The chemical problem at this site is a broad, mostly greasy surface with charges scattered around it. The target is a GST C-terminal domain-containing protein from *Emiliania huxleyi*, and the chain shown may be only one domain of it. Several of its helices line the site with phenylalanine, tyrosine, leucine, isoleucine, valine and alanine, while lysine, arginine and aspartate sit among them. A binder must cover the apolar parts without burying unpaired charge, and must meet the charged parts with something suitable.

The binder is a 79-residue minibinder built from short helices. Each design below edits the best one so far, called the parent. Every structure and every binding outcome here was computed; none was measured in a laboratory.

Target sequence: MFAQIKEDILQGVEDRGAIRPPAAINATFAQYLRVLELFVPESGFVHGRTFPTDFPTGADLAVLVALRAGFPFAQALEAAHFDVATRYPKVHALAARTAAAPTVAAYLSKSKTFYARHSSGSVL

Starting binder sequence, the first parent: HLEAVIVYIIAMILQFKISEKAAEKIIDYLAKSRGKDPKKIKKIFRRVRKDPEAVLKLSKKDLQLAYEVFDEIFKKLLQ

Predicted starting complex, target first:
């Protein structure tokens, strides 16, 4: 049951890599990141005043996953030269803060689904 | 709280934007397992997927319904 859900997600990631031109990925990310930039905080994490602010929670992790998880997303953004940091600085910074949190960083080092890019500053 | 729900829904739908087959199959499974109406959740999913700004027009009830399903998907993926 859970294994089937994970397999279906992984198959969707492979499908994204096989059939998605960079221009279509760019347009999709622009539509979605514009909305995220409206609600993401400049500092701390999304649930900051409601929950402990020392670590990310579900919404912060979902943003990180959307930007960095899966084979085609990180590669597609790079191939399209989509500059998230310049166009959506709050979203970029939140993802960086979330990735740097100790428990998240430990998880990322073991995950098969995260794109392990280390050639640019966006990984940090 | 609604800001966190909105961020979560948009980030999750973005992740599934390219693989509609996988996303709708998972929505059906989890909605049925929780006694929820999968048609309504899929309608919300399709609406926001097509136009992410539509999330701003959803009722609090619809946002909570979608959040419950997407939160479960995300937690299971992180295990």
């Amino acid at each position: 049951m859970f294994a089937q859900i994970k397999e279906d997600i992984l198959q969707g990631v492979e499908d994204r890599g096989a059939i998605r031109p960079p221009a279509a990925i760019n347009a999709t990310f622009a539509q979605y990141l514009r909305v995220l930039e409206l609600f993401v905080p400049e500092s701390g994490f999304v649930h900051g005043r409601t929950f402990p602010t020392d670590f990310p929670t579900g919404a912060d992790l979902a943003v990180l996953v959307a930007l960095r998880a899966g084979f085609p997303f990180a590669q597609a953004l790079e191939a399209a030269h989509f500059d998230v940091a310049t166009r959506y600085p709050k979203v970029h910074a939140l993802a960086a803060r979330t990735a740097a949190a100790p428990t998240v960083a430990a998880y990322l080092s073991k995950s098969k689904t995260f794109y392990a890019r280390h050639s640019s500053g966006s990984v940090l | 709280h609604l800001e966190a729900v909105i961020v979560y829904i948009i980030a999750m739908i973005l992740q599934f934007k390219i693989s509609e087959k996988a996303a709708e199959k998972i929505i059906d499974y989890l909605a049925k397992s929780r006694g929820k109406d999968p048609k309504k959740i899929k309608k919300i999913f399709r609406r926001v997927r097509k136009d992410p700004e539509a999330v701003l027009k959803l009722s609090k009830k619809d946002l909570q319904l979608a959040y419950e399903v997407f939160d479960e998907i995300f937690k299971k993926l992180l295990q």

## Design 1: A11S, L14H, I26R, Y29F

Computationally, the binder carrying A11S, L14H, I26R and Y29F bound far less favorably than the parent. In the parent, Ala11 and Leu14 on helix 1 met the target's Ala62 and Val63, and its Phe29 and Tyr32, respectively. On helix 2, Ile26 lay against target Ile5 and Ile9, and Tyr29 against Met1 and Ile5. The variant's pose was too uncertain to give new contacts. One inference is that His14 and Arg26 put polar or charged groups against apolar surface, though four edits made together cannot be separated. The parent stayed unchanged.

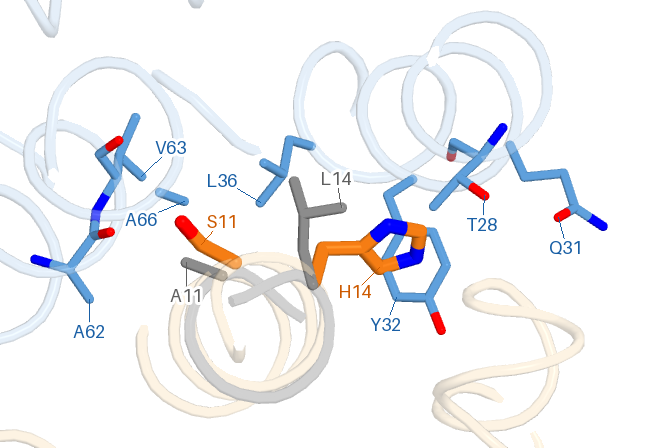
A11S and L14H laid onto the parent's pose, old side chains gray and new ones orange, with target residues including Tyr32, Ala62 and Val63 in blue. Throughout, dashed lines are the polar contacts of just the one model drawn; the text counts only contacts that most of the models share.

## Design 2: K17P, F74Q, L78F

Predicted binding after K17P, F74Q and L78F was worse than that of the parent. Lys17, on helix 1, had rested against the target's Thr28 and Tyr32. Phe74, on helix 5, had covered target Leu61, Ala62 and Val65, while nearby Leu78 had only grazed Leu61 and Tyr107. No reliable contacts could be read for the replacements. Gln74 may have suited its apolar neighbors poorly, being polar where Phe74 was aromatic, but no single edit can be blamed. None was kept.

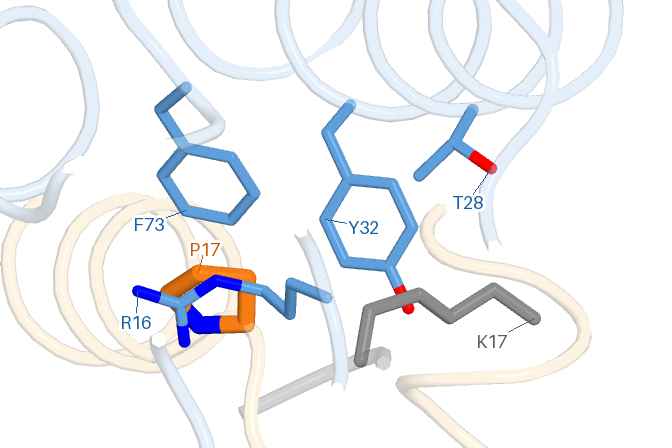
K17P laid onto the parent's pose, with target residues Arg16, Thr28, Tyr32 and Phe73.

## Design 3: V48F, L56P, K76A, L77T

It was predicted binding to the target that was assessed for the variant with V48F, L56P, K76A and L77T; it bound far less strongly than the parent. Val48, on helix 3, had made only slight contact with target Tyr32, and Leu56, on helix 4, had sat against Phe39. On helix 5, Lys76 had lain along target Phe2, and Leu77 against Lys6 and Ile9. The new pose was not trustworthy enough to describe. Thr77 is smaller and more polar than leucine, which may have weakened the contact with Ile9; the other three edits may matter as much. The parent carried on as before.

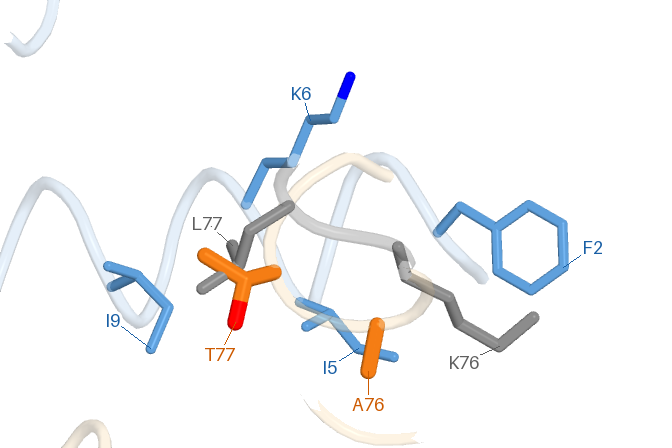
K76A and L77T laid onto the parent's pose, with target residues Phe2, Ile5, Lys6 and Ile9.

## Design 4: L14K, K76R

Scored computationally, the variant with L14K and K76R earned a clear verdict: strongly detrimental. Leu14 had faced the target's Phe29 and Tyr32 from helix 1, and Lys76 had lain along target Phe2 from helix 5. The model did not settle on a dependable pose, so the new contacts are unknown. K76R keeps the positive charge, whereas L14K introduces one beside two aromatic rings, so Lys14 is the likelier problem. That remains an inference, since the edits came as a pair. Neither was carried forward.

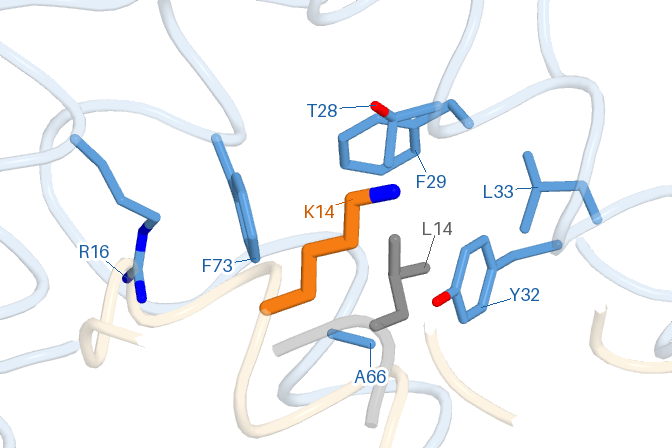
L14K laid onto the parent's pose, with target residues including Phe29, Tyr32 and Ala66.

## Design 5: Q15K, I18G

In the variant with Q15K and I18G, predicted recognition of the target was intact, about equal to the parent's. Both positions are on helix 1. Gln15 had touched target Val65 and made a hydrogen bond from its backbone to Arg16; Lys15 lost that bond but reached Val65 and Phe73. Ile18 had lain against target Arg16 and Arg20, and Gly18 kept only light contact there and with Gly12 and Val13. Elsewhere, Ser19's side chain gained a hydrogen bond to the backbone of Val13 and Ala22 gained Ile9, while Leu77 lost Ile9. These gains and losses may simply have offset one another. The parent was retained.

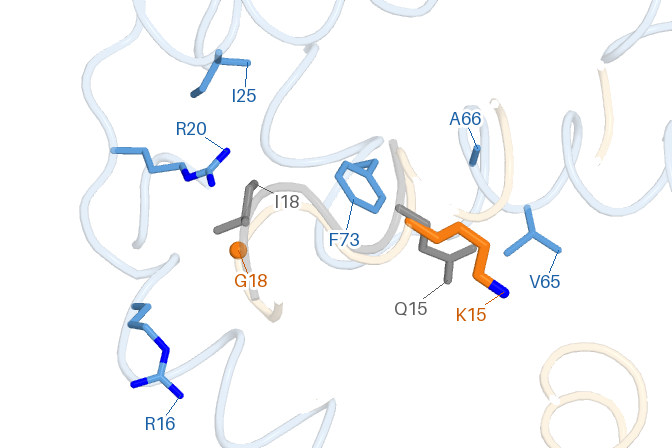
Q15K and I18G, with target residues including Arg16, Arg20, Val65 and Phe73.

## Design 6: K17R, L77I

Computationally, the binder carrying K17R and L77I bound comparably to the parent. Arg17 kept lysine's contacts with the target's Thr28 and Tyr32. Ile77 stayed against target Ile9 but exchanged its side-chain contact with Lys6 for a backbone hydrogen bond to that residue. Farther up helix 1, Val7 lost its contact with target Val40. Both edits conserve character, positive for positive and apolar for apolar, which plausibly explains the small effect. The parent again went forward without them.

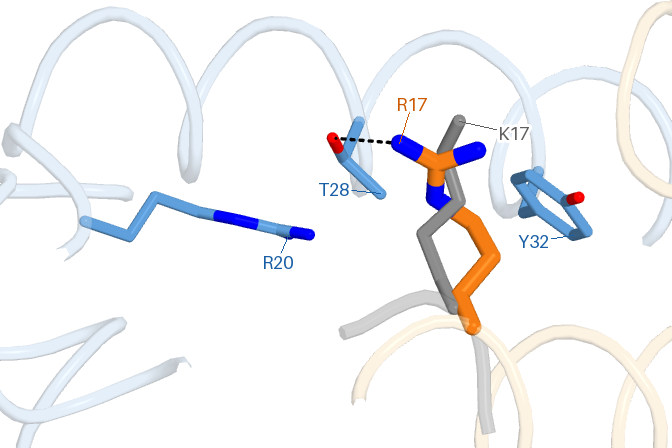
K17R, with target residues Arg20, Thr28 and Tyr32.

## Design 7: Y29R, L77F

Predicted binding after Y29R and L77F was on par with that of the parent. On helix 2, Tyr29 had covered the target's Met1 and Ile5; Arg29 instead touched Gln4 and formed a salt bridge with Asp8. On helix 5, Phe77 kept Ile9, left Lys6, and added Val65 and Thr113. Ile26 gained Asp8, Leu30 gained Ile5 and Ser33 gained Met1, while Val7 lost Val40. A new pairing of opposite charges may have made up for the lost tyrosine contacts. Neither edit was adopted.

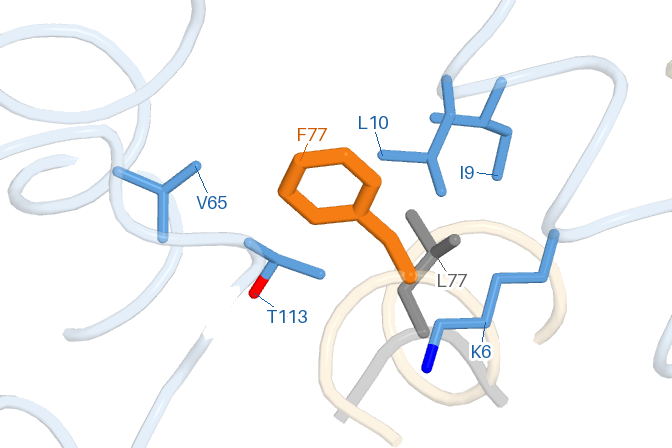
L77F, with target residues Lys6, Ile9, Leu10, Val65 and Thr113.

## Design 8: A11M, K25H

It was predicted binding that was assessed for the variant with A11M and K25H; it bound less strongly than the parent. Ala11 had sat directly against target Ala62 and Val63, and Lys25, on helix 2, had only skimmed Asp8. The variant's contacts could not be modelled with confidence. Methionine is much larger than alanine and may not have fitted so close to the target, but K25H was present too. The parent did not change.

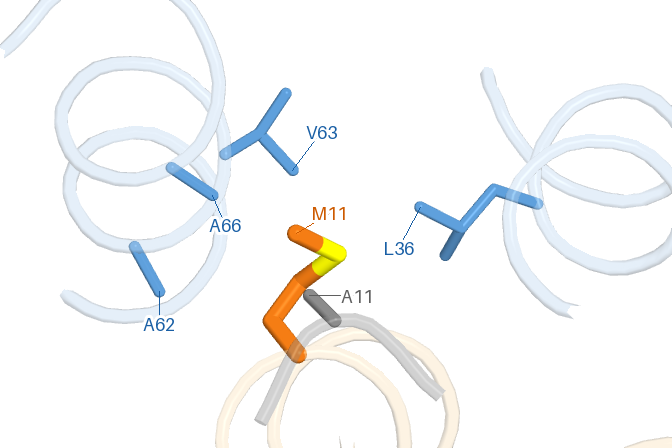
A11M, with target residues Leu36, Ala62, Val63 and Ala66.

## Design 9: F16W, K25F

Scored computationally, the variant with F16W and K25F was judged strongly detrimental. Phe16, near the end of helix 1, had packed against the target's Ile9, and Lys25 had lain loosely near Asp8. The new arrangement was too poorly defined to interpret. K25F removes a positive charge close to an acidic residue, which may have hurt; the larger Trp16 may also have contributed. The pair was dropped.

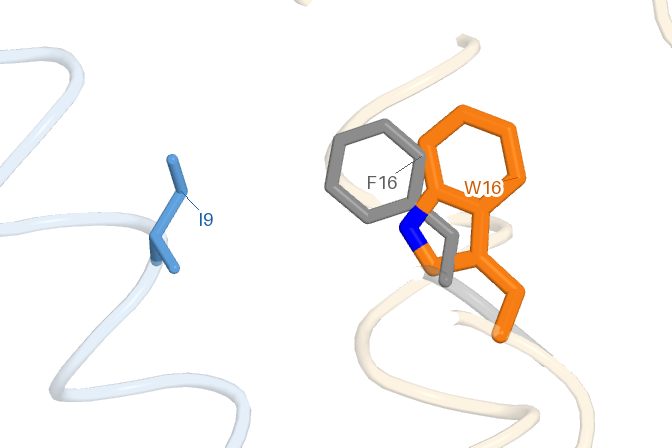
F16W, with target residue Ile9.

## Design 10: M12N, I26A

In the variant with M12N and I26A, predicted recognition of the target was better than the parent's. Asn12, on helix 1, touched target Ala62 as lightly as methionine had. On helix 2, Ala26 gave up Ile26's contacts with Ile5 and Ile9 and touched Phe2 instead. Around it, Ala22 gained Ile9 and Lys25 gained Ile5, while Leu78's backbone formed a hydrogen bond to Tyr107. The smaller Ala26 may have let its neighbors sit closer, though the share due to M12N is unknown. Both edits were carried forward in a new parent.

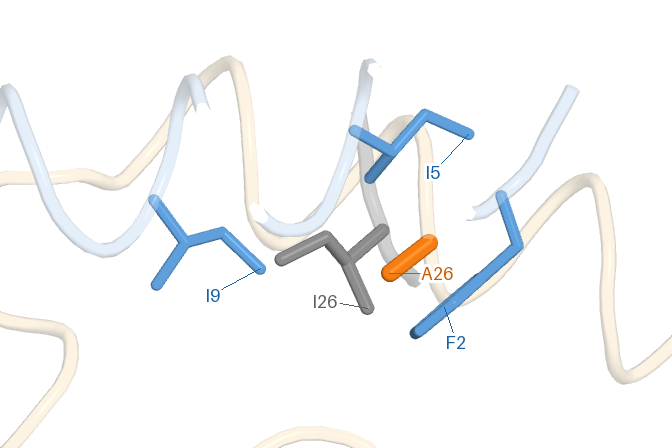
I26A, with target residues Phe2, Ile5 and Ile9.

## Design 11: K17E, I18F, S19I

Computationally, the binder carrying K17E, I18F and S19I bound favorably compared with the parent. Glu17 kept the contacts with target Thr28 and Tyr32 and added a hydrogen bond with Tyr32. Ile18 had met Val13, Arg16 and Arg20; Phe18 kept Arg20 and reached Phe29, Pro72, Phe73 and Ala76. In the loop after helix 1, Ser19's side-chain hydrogen bonds to the backbones of Ile9 and Val13 gave way to apolar contact with the same residues. Gln15 gained a side-chain hydrogen bond to the backbone of Ala62 and contacts with Ala66 and Phe73. Glu3 and Val7 lost Phe39, and Phe16 lost Ile9. The large aromatic Phe18 probably suits its apolar surroundings, but the three edits were not tested apart. All three joined the parent.

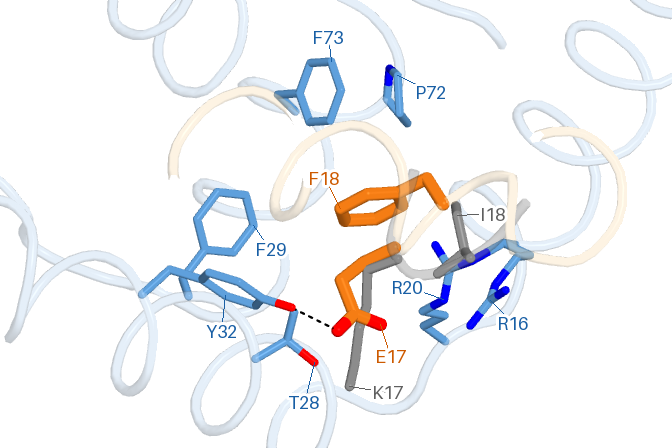
K17E and I18F, with target residues including Arg20, Phe29, Tyr32, Pro72 and Phe73.

## Design 12: I13A, D71S

Predicted binding after I13A and D71S was worse than that of the parent. Ala13, on helix 1, still touched the target's Tyr32, as Ile13 had. Position 71, on helix 5, had no lasting contact with the target before or after. The contacts therefore do not explain the drop. The parent kept Ile13 and Asp71.

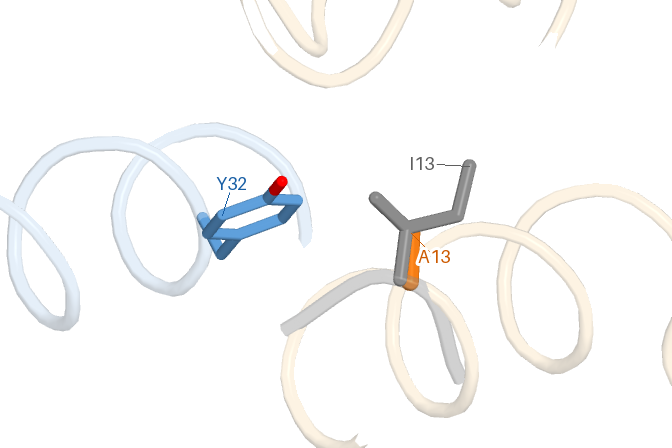
I13A, with target residue Tyr32.

## Design 13: L14V, L77V

It was predicted binding that was assessed for the variant with L14V and L77V; it bound far less strongly than the parent. Val14 still met the target's Phe29, Tyr32 and Ala66, just as Leu14 had. Val77 kept Ile9 and added Ile5 and Lys6. Elsewhere, Ile19 lost Val13, and Arg49 lost its backbone hydrogen bond to Gln31. These changes look too modest for so large a fall; the smaller valine at 14 may fill the site less well. Neither edit was kept.

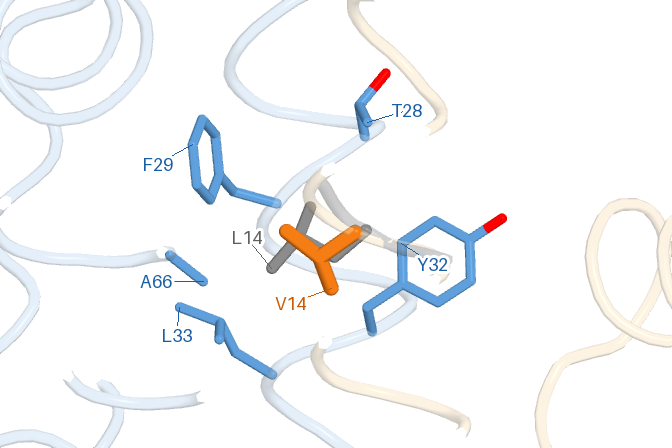
L14V, with target residues Thr28, Phe29, Tyr32, Leu33 and Ala66.

## Design 14: I13A, E20P, D51V, D71S

Scored computationally, the variant with I13A, E20P, D51V and D71S was judged beneficial. Ala13 remained on target Tyr32. At the start of helix 2, Pro20 gave up Glu20's salt bridge with Arg16 and made no lasting contact of its own. Positions 51, in a loop, and 71 were away from the target throughout, and Gln15 lost Val65. The contacts do not account for the gain. Design 12 paired I13A with D71S alone and was predicted worse, so the difference lies in adding E20P and D51V, whose separate effects are unknown. All four edits entered the new parent.

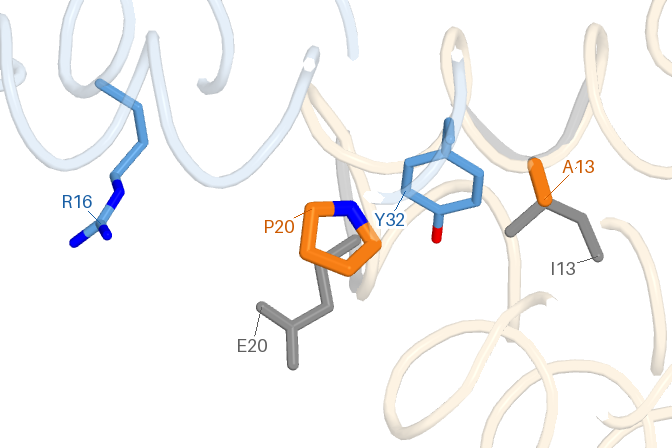
I13A and E20P, with target residues Arg16 and Tyr32.

## Design 15: F18N, Y29V

In the variant with F18N and Y29V, predicted recognition of the target was much poorer. Phe18 had been in contact with the target's Phe29, Pro72, Phe73 and Ala76, and Tyr29 with Met1 and Phe2. The replacements had no well-defined pose. Asn18 is polar and lacks the ring that met this apolar group, a likely part of the loss, but Y29V may share in it. Phe18 and Tyr29 stayed in the parent.

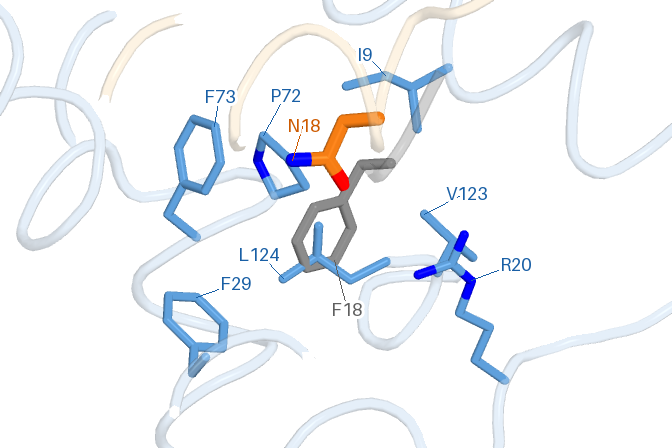
F18N, with target residues including Phe29, Pro72 and Phe73.

## Design 16: L14H, A26S, Y29Q, P52H

Computationally, the binder carrying L14H, A26S, Y29Q and P52H bound far less favorably than the parent. Leu14 had covered the target's Phe29, Tyr32 and Ala66. On helix 2, Ala26 had made slight contact with Ile5, and Tyr29 had met Met1 and Phe2. Pro52, on helix 4, had lain against Gln31 and Tyr32. No firm contacts emerged for the variant. All four replacements are more polar than what they replaced, which fits a mostly apolar site badly, though their shares cannot be told apart. The parent was left as it was.

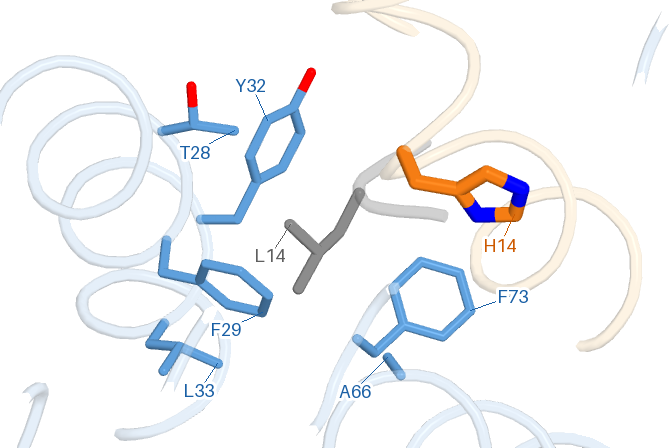
L14H laid onto the parent's pose, with target residues including Phe29, Tyr32 and Ala66.

## Design 17: L14R, L30N, K76R

Predicted binding after L14R, L30N and K76R was far worse than that of the parent. Leu14 had held its contacts with the target's Phe29, Tyr32 and Ala66, while Leu30, on helix 2, and Lys76, on helix 5, had both touched Phe2. The model gave no clear picture of the new side chains. Arg14 would bring charge, and Asn30 polarity, to apolar contacts, the probable source of trouble, with the balance between them unresolved. The edits were not carried forward.

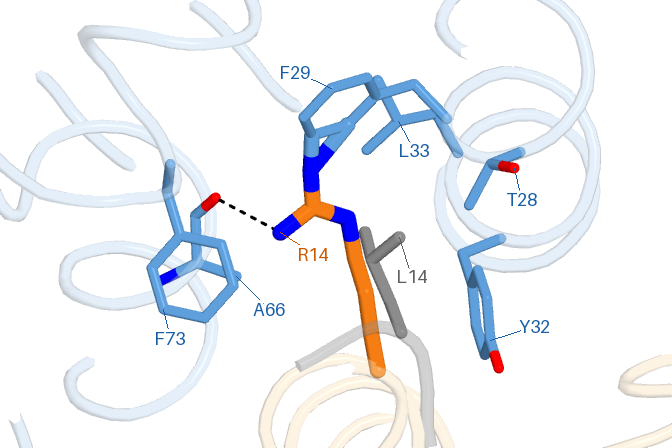
L14R, with target residues including Phe29, Tyr32 and Ala66.

## The overall best

Design 14 finished as the best, predicted to bind far better than the starting binder. It carries M12N, I13A, K17E, I18F, S19I, E20P, I26A, D51V and D71S.

Final binder sequence: HLEAVIVYIIANALQFEFIPKAAEKAIDYLAKSRGKDPKKIKKIFRRVRKVPEAVLKLSKKDLQLAYEVFSEIFKKLLQ

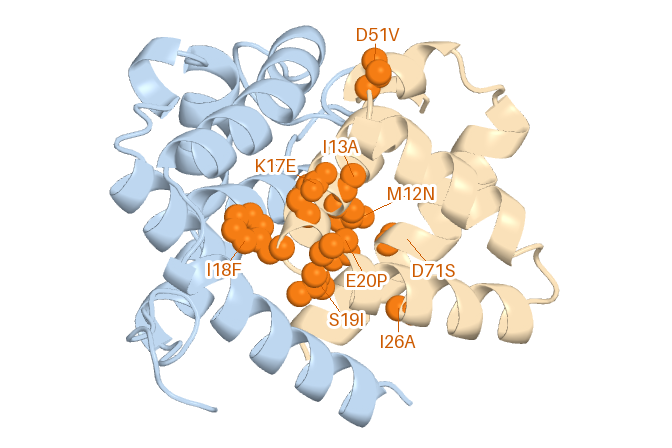
The whole final complex, target pale blue and binder pale orange, with the side chains that differ from the start as orange spheres.

## What this target wants from a binder

The predictions favor a helix 1 that presents apolar side chains to the target's central helices. Leu14 is the most consistent case: histidine, lysine, arginine and even valine there all came with large predicted losses, though always alongside other edits. A leucine facing target Phe29, Tyr32 and Ala66 is the safe choice. Position 11 seems to want a small apolar residue such as alanine against Ala62 and Val63, since serine and methionine both appeared in weaker designs.

Position 18 favors a large aromatic side chain near target Phe29, Pro72 and Phe73. Phenylalanine came with a gain, glycine with no change and asparagine with a large loss, each in company. Position 17 accepts lysine or arginine, and glutamate arrived with a gain beside Tyr32; proline is best avoided.

On helix 2, alanine at 26 is favored over bulk, and a positive charge at 25 suits target Asp8, with which Lys25 forms a salt bridge in the final model. Position 29 is less settled: tyrosine was kept, and arginine did equally well beside L77F. On helix 5, position 77 tolerates leucine, isoleucine or phenylalanine against Ile9, and Phe74 is best left aromatic.

Above all, the predictions advise against placing polar or charged groups on the apolar center. The benefit that came with E20P and D51V is a reminder that contacts alone do not explain everything.